The binder covered a surface made mostly of loops on its target, an ASCH domain-containing protein. This patch combined several positively charged side chains with small polar ones, a tryptophan and a leucine.

Target sequence: MKALSIRQPWAWLITHGHKDIENRSWNTHQRGPVLIHASAQLASKADMEKAREILRAKYGDSLMLPERKYLSYGAIVGVATITGCVEESESPWFFGPKGFTLADAKTLKPVSIRGRLSFFETGLRPHAVFSLLVPNEHTDDTETKAACLQGERA

The starting design was a minibinder of 66 residues: SQAEIIAEEFEAFVRAVENGMDVRDAFDNMMYFAEREAKRQGYSDDEVDEIHDELVERANAKYGLR

Backbone model:
């Protein structure tokens, strides 16, 4: 399954079902399930505050964003479904200029892998029952299989 | 041509990163300007996708595994 690398805290907000759009400057025809990869880059203080402001406006003080040191980095952390690409949205999570619309977000047990730019093939898929990643039946990627084993210990 | 757009936008991307721009911000700019220029030259959506695919490959070859 392909993944998309997303900076924290946005990856956390997406996989927990709070953020329904991923902001990009480029269009995509990618649709359907995509793995959410949390970028290795430490969440910025500015992005943490921006996310907290939006959450406060939407939920008051009832929802707590984890501190940036407790977020997952450099790992696949969930799955979502890309439903479209828009240039306008009323979502408080839309910053533009384009947005990939997302549905059916779910957290998965983290699997450490390096990210790539744009969509990239991982050789992994969500398990049908458990919230974890398994190798695709047809993958020959030894590094991908090693990352799955490592993710079981995270 | 597609080749000229790819070469010019990738060169601008590399220069931006060398001047201290974050790789992911520079990548997003490259993808945006490549699409804009391709559409200005009258390329189809499929041809824009081809340009983007080549730029993704080049960018990842140089700065991938982040």
């Amino acid at each position: 399954m392909k993944a998309l690398s997303i900076r924290q805290p946005w990856a956390w907000l997406i996989t927990h079902g709070h953020k329904d759009i991923e902001n990009r400057s480029w269009n995509t025809h990618q649709r359907g399930p995509v793995l959410i990869h949390a970028s290795a880059q430490l969440a910025s203080k500015a992005d943490m505050e921006k996310a907290r402001e939006i959450l406060r406006a939407k939920y008051g003080d009832s929802l707590m964003l984890p501190e940036r040191k407790y977020l997952s980095y450099g790992a696949i952390v969930g799955v979502a479904t890309i439903t479209g690409c828009v240039e306008e949205s009323e979502s408080p999570w839309f910053f533009g200029p384009k947005g990939f619309t997302l549905a059916d977000a779910k957290t998965l047990k983290p699997v450490s892998i390096r990210g790539r730019l744009s969509f990239f093939e991982t050789g992994l898929r969500p398990h049908a029952v458990f919230s974890l990643l398994v190798p695709n039946e047809h993958t020959d990627d030894t590094e991908t299989k090693a990352a799955c084993l490592q993710g079981e210990r995270a | 041509s597609q080749a000229e757009i790819i070469a010019e936008e990738f060169e601008a991307f590399v220069r931006a990163v060398e001047n201290g721009m974050d790789v992911r911000d520079a990548f997003d700019n490259m993808m945006y300007f490549a699409e804009r220029e391709a559409k200005r030259q009258g390329y189809s959506d499929d041809e824009v996708d081809e340009i983007h695919d080549e730029l993704v490959e080049r960018a990842n070859a140089k700065y991938g595994l982040r």

The binder's second helix lay against target residues including R7, S25, W26 and K98, while its third helix and tail reached the target's H29 and the loop from G115 to S118. Each round edited the parent, meaning the best design up to that point. All structures and changes in binding came from computation, not experiment.

## Round 1: F27Y

F27Y, applied to the starting design, yielded a far looser predicted binder. In the second helix, F27 had rested against the target's W26, L117 and S118, but with tyrosine there the binder could not be placed reliably. Tyrosine adds only a hydroxyl, so this largely nonpolar spot may have lacked the room or a hydrogen-bond partner for it.

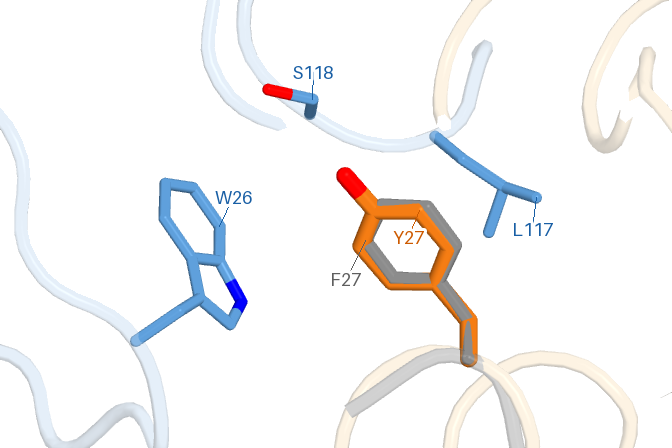
F27Y beside the target's W26, L117 and S118, with the old side chain gray, the new one orange and target residues blue. These views use one predicted model apiece and draw its polar contacts as dashes; the text follows the consensus of the predictions, so the two can differ.

## Round 2: L65A

Judged against the parent, the L65A variant's predicted hold on the target was firmer. In the binder's tail, L65 had made a backbone-to-backbone hydrogen bond with the target's G115, whereas alanine only grazed R114, G115 and R116. These contacts did not explain the gain. L65A was carried forward.

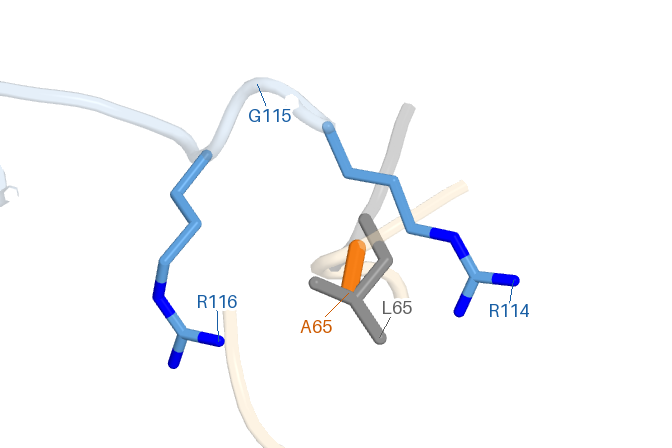
L65A with the target's R114, G115 and R116.

## Round 3: D28T

D28T fell far short of the parent in predicted binding. From the second helix, D28 had hydrogen-bonded to the target's W26 and, through its own backbone, to S25. Threonine kept only the backbone bond. Losing the other bond and the negative charge may both have mattered, as may threonine's branched shape, which suits helices poorly.

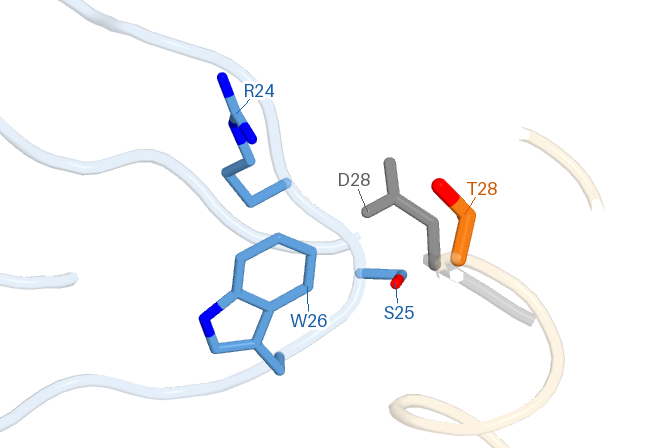
D28T with the target's R24, S25 and W26.

## Round 4: E35V

Predicted binding under E35V was severely impaired. E35, in the second helix, had formed a salt bridge with the target's K98, and the valine variant gave no dependable model of the complex. A short, nonpolar side chain cannot pair with lysine's charge, which probably contributed to the loss.

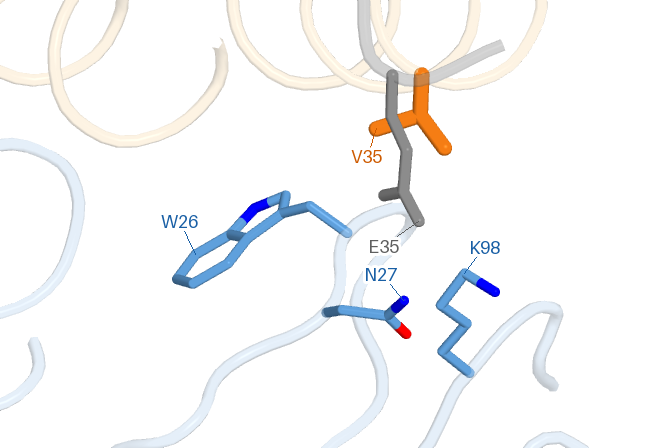
E35V with the target's W26, N27 and K98.

## Round 5: E35K

As for E35K, the binder was predicted to bind far worse. The new lysine lay against the target's W26 and hydrogen-bonded to both the side chain and backbone of N27, and the binder's H52 also settled against W26. However, the salt bridge to the target's K98 was gone. Together with the valine result, this suggested that a negative charge here was worth more than the added contacts.

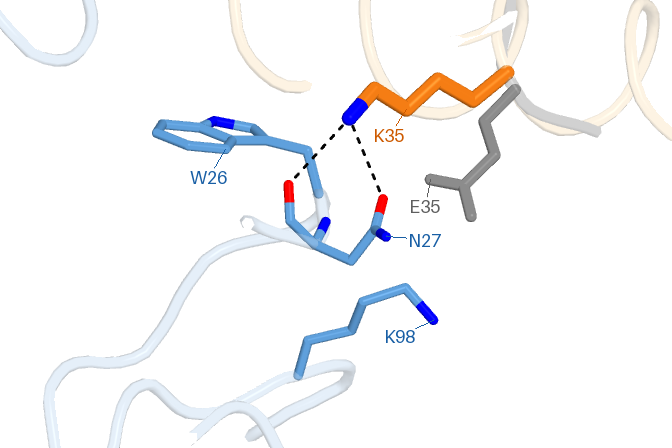
E35K with the target's W26, N27 and K98.

## Round 6: M31Y

M31Y produced a much weaker binder in the prediction. M31, in the second helix, had leaned on the target's W26, and with tyrosine the binder's position became uncertain. Flexible methionine can mould itself to a tryptophan ring, whereas a rigid, bulkier side chain perhaps could not fit the same space.

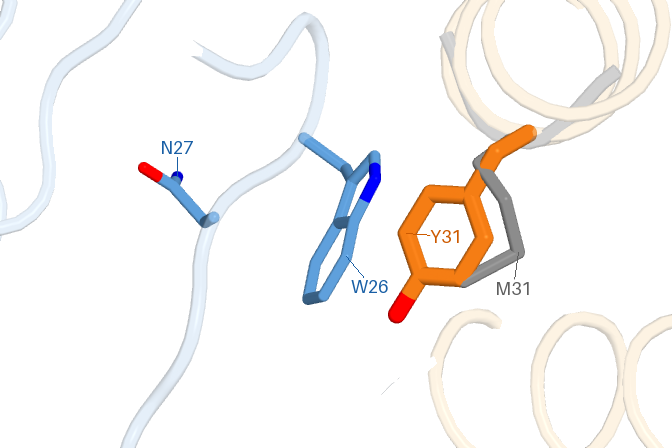
M31Y with the target's W26 and N27.

## Round 7: A59Y+N60D

Compared with the parent's, the modelled grip of A59Y+N60D was far looser. In the third helix, A59 had just brushed the target's L117, while N60 had nestled against R116 and L117 and hydrogen-bonded to the L117 backbone. No trustworthy arrangement emerged for the variant. Aspartate lacks asparagine's hydrogen-bond donor and tyrosine adds considerable bulk, so either edit could have been responsible.

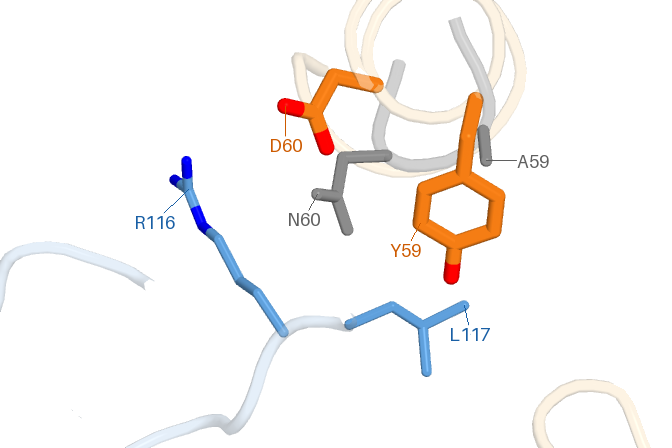
A59Y+N60D with the target's R116 and L117.

## Round 8: D28N

D28N underperformed the parent in computed binding. Asparagine retained both the backbone hydrogen bond to the target's S25 and the bond to W26, so the contacts alone did not account for the drop. Because the two side chains are almost the same shape, a plausible cause was the loss of negative charge beside a positive surface.

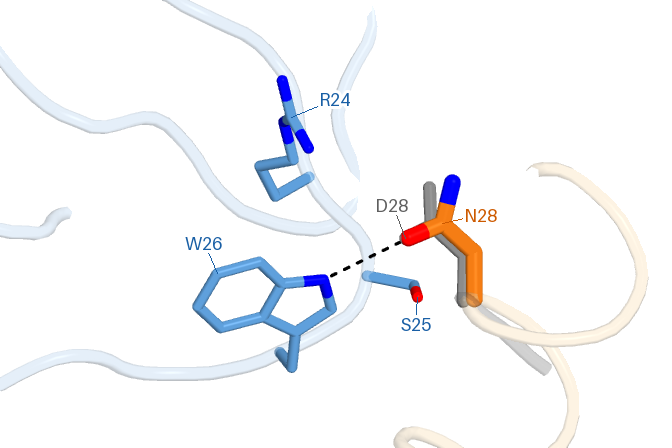
D28N with the target's R24, S25 and W26.

## Round 9: H52F+V56A

Binding under H52F+V56A was predicted to improve. In the third helix, H52 had hardly reached the target's W26 and N27, but phenylalanine packed against W26. V56 had rested on the target's S118, which alanine only skimmed.

The second helix adjusted too. The binder's F27 lost contact with W26, and D28 traded its own backbone's bond to the target's S25 for close packing and hydrogen bonds with that serine's side chain and backbone. A nonpolar ring against tryptophan probably helped, and the smaller alanine may have let the helices settle, but neither edit was tested alone. Both joined L65A in the parent.

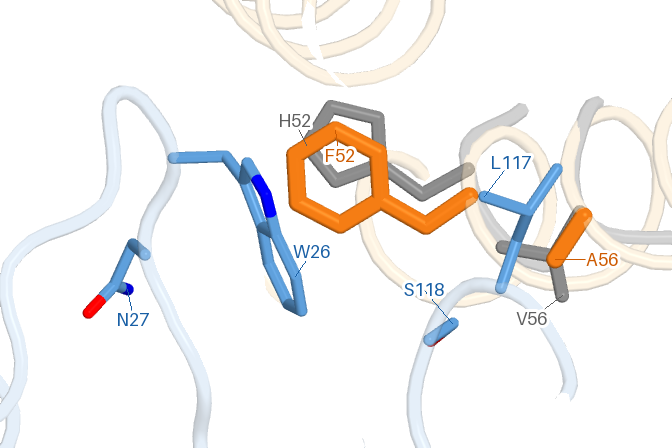
H52F+V56A with the target's W26, N27, L117 and S118.

## Round 10: F52Y

With F52Y, the binder ended up binding worse in the model. Tyrosine kept phenylalanine's contact with the target's W26, and also touched N27 and hydrogen-bonded to its backbone. The binder's F27 regained W26, but D28 lost its recently acquired contacts with S25. Accommodating the hydroxyl may thus have cost more elsewhere than its hydrogen bond returned.

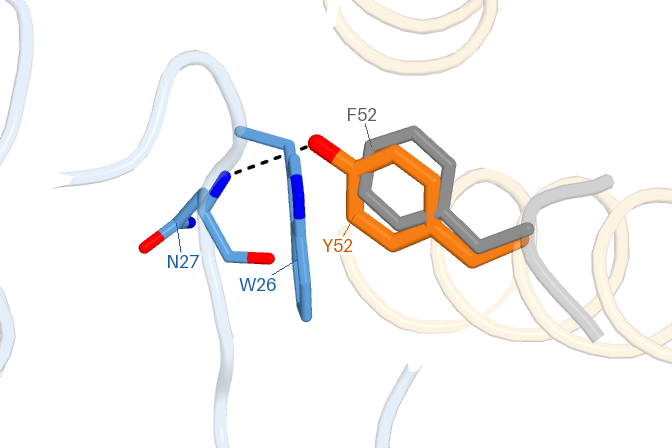
F52Y with the target's W26 and N27.

## Round 11: D22R+F52I

Applied to the parent, D22R+F52I gave a far looser predicted binder. D22, in the loop before the second helix, had formed a salt bridge with the target's R7, whereas arginine hydrogen-bonded to Q41. Isoleucine at 52 lost the packing against W26 and found no stable replacement.

The binder's F27 returned to W26, D28 held the target's S25 only through its own backbone, and the binder's R24 came near the like-charged R24 of the target. Charge reversal and loss of the ring were both plausible causes, and their effects could not be separated.

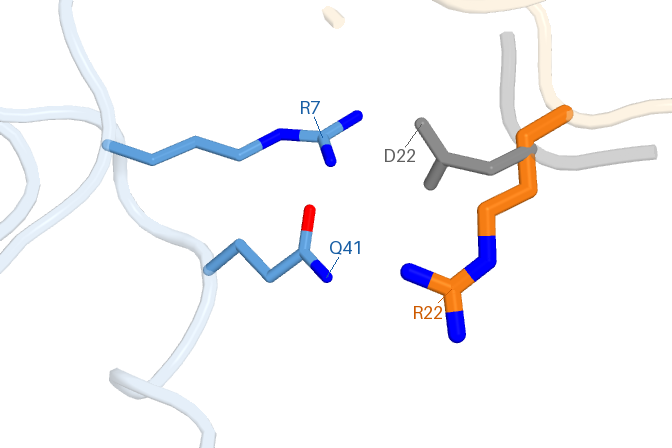
D22R with the target's R7 and Q41.

## Round 12: N60V

Next to the parent, the N60V variant had a far weaker predicted hold. N60 had fitted against the target's R116 and L117 and bonded to the L117 backbone, and valine left the complex without a convincing geometry. Like the aspartate tried earlier, valine has no side-chain hydrogen-bond donor, suggesting that the amide helped fasten the third helix to this loop.

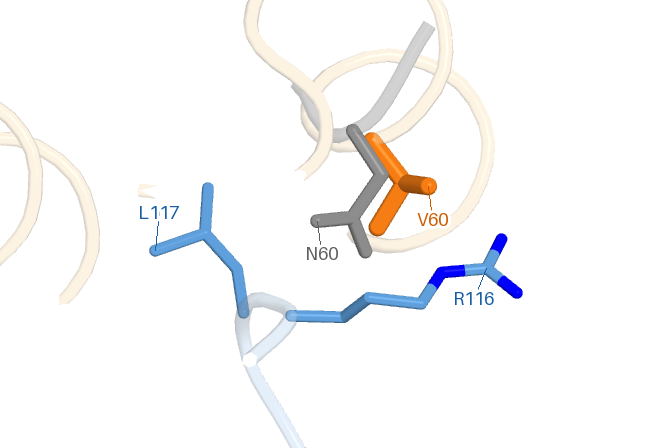
N60V with the target's R116 and L117.

## Round 13: F52L+A56H

F52L+A56H trailed the parent by a wide margin in predicted binding. The binder's F52 had covered the target's W26 and A56 had lightly touched S118, but the variant could not be positioned with any certainty. Leucine may have matched the tryptophan less well, or histidine may have crowded the loop around S118.

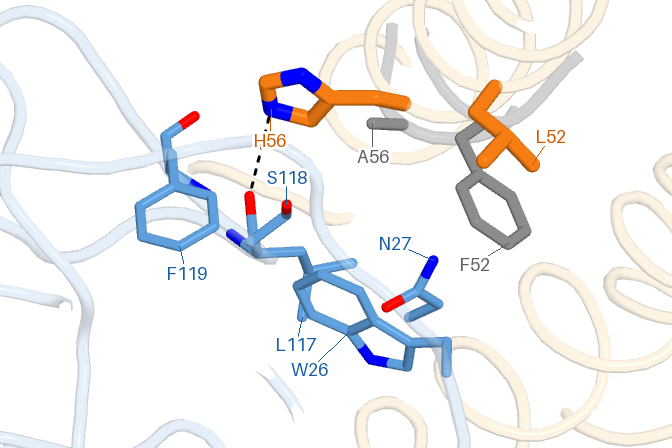
F52L+A56H with the target's W26, N27, L117, S118 and F119.

## Round 14: R24E

Computed binding under R24E was improved. In the parent's second helix, R24 had touched and hydrogen-bonded to the target's Q41, but it also sat near the positive R7. Glutamate lay against R7, formed a salt bridge with it and hydrogen-bonded to the target's S39. Turning repulsion into attraction was the likely source of the gain, and R24E was carried forward.

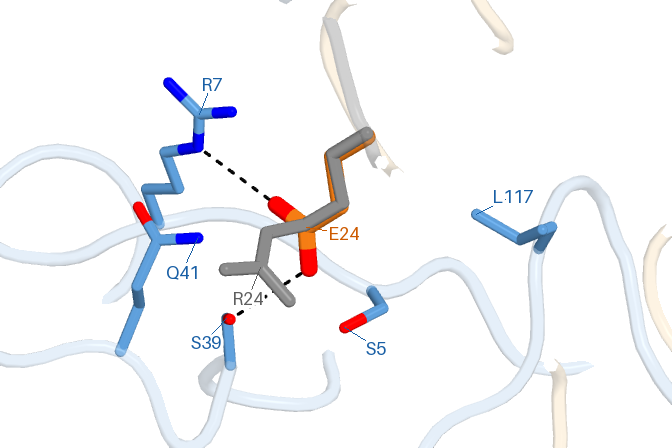
The binder's R24E edit with the target's S5, R7, S39, Q41 and L117.

## Round 15: D28E+E35F

As for D28E+E35F, the binder was expected to bind far worse. Glutamate at 28 still hydrogen-bonded to the target's S25 and W26 and added a salt bridge to the target's R24, though it no longer packed against S25. Phenylalanine at 35 lay against the target's N27 and K98, giving up a hydrogen bond to the N27 backbone and the salt bridge to K98. That loss echoed the earlier edits at 35, but a cost from the longer side chain at 28 could not be excluded.

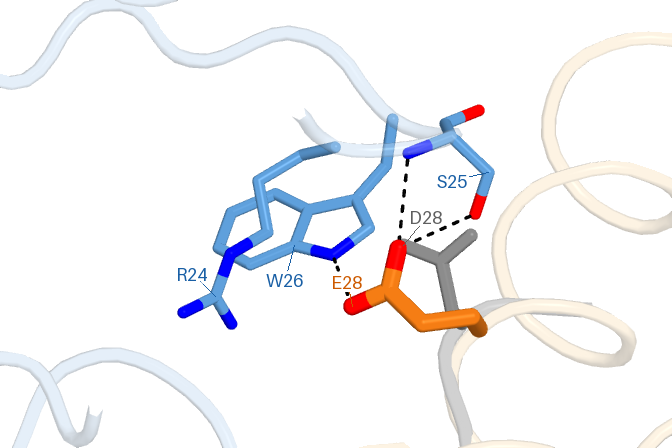
D28E with the target's R24, S25 and W26.

## Round 16: D28F

D28F yielded a looser binder in the prediction. The ring pressed against the target's R24, S25 and P97, and the binder's Y32 also reached P97. Aspartate's hydrogen bonds to S25 and W26 gave way to a bond from the binder's backbone to S25. The new packing apparently made up only in part for the missing charge and polar contacts.

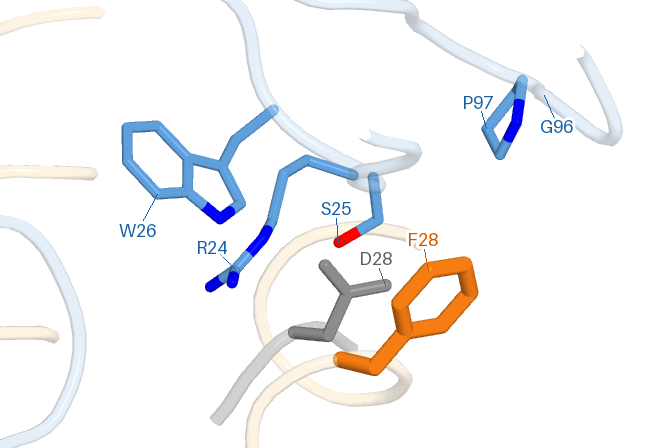
D28F with the target's R24, S25, W26, G96 and P97.

## Round 17: D22N+D28N

D22N+D28N stood below the parent in predicted binding. At binder position 22, a salt bridge to the target's R7 and a hydrogen bond to Q41 were replaced by a hydrogen bond to R7. Asparagine at 28 kept the bond to the target's W26 but held S25 only through its own backbone. Both edits removed negative charge, a likely cause, although D28N alone had already hurt an earlier parent and the share due to D22N remained unknown.

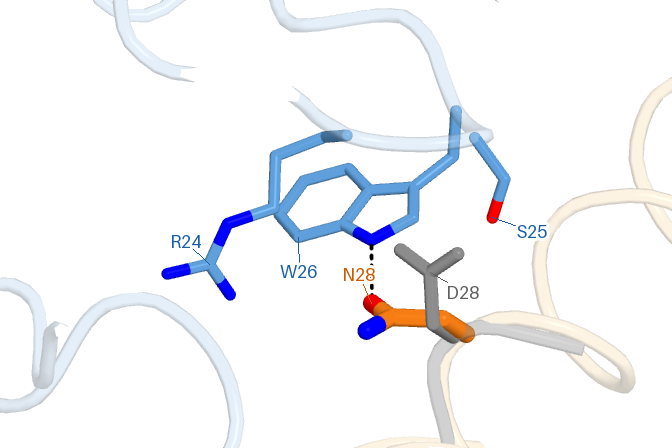
D28N with the target's R24, S25 and W26.

## The design and its interface

The best design carried R24E+H52F+V56A+L65A. It was predicted to bind far better than the starting design, and its interface was modelled with confidence.

Final sequence: SQAEIIAEEFEAFVRAVENGMDVEDAFDNMMYFAEREAKRQGYSDDEVDEIFDELAERANAKYGAR

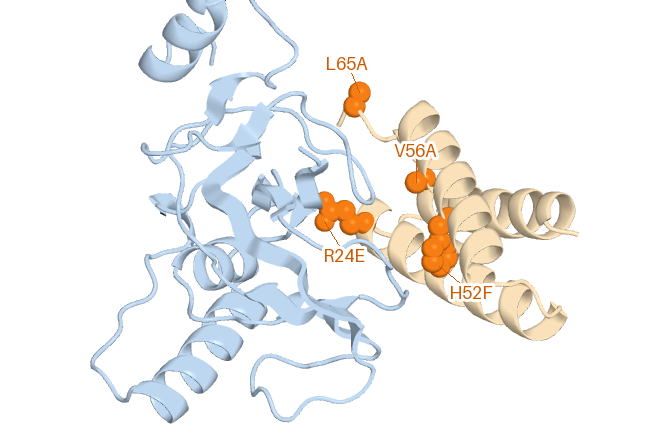
The whole final complex, with the target pale blue, the binder pale orange and side chains that differ from the start as orange spheres.

The predictions favored a binder that met this positive surface with acidic side chains. The binder's D22, E24 and D25 gathered around the target's R7, and E35 paired with K98. At binder position 28, aspartate bonded to the target's S25 and W26 and was preferred to asparagine, threonine and phenylalanine.

They also favored closely fitted nonpolar side chains, with the binder's M31 and F52 on the target's W26, and V23 and F27 on L117. The amide of the binder's N60 suited the L117 backbone. Small alanine served at 65 and, in combination with F52, at 56.

The things to avoid, by these predictions, were positive charge facing the target's R7 or K98, loss of the acid at binder position 28 or 35, replacement of N60, and tyrosine at 27, 31 or 52. Added contacts did not raise predicted binding when they came at the expense of the salt bridge to the target's K98 or the hydrogen bonds around its S25.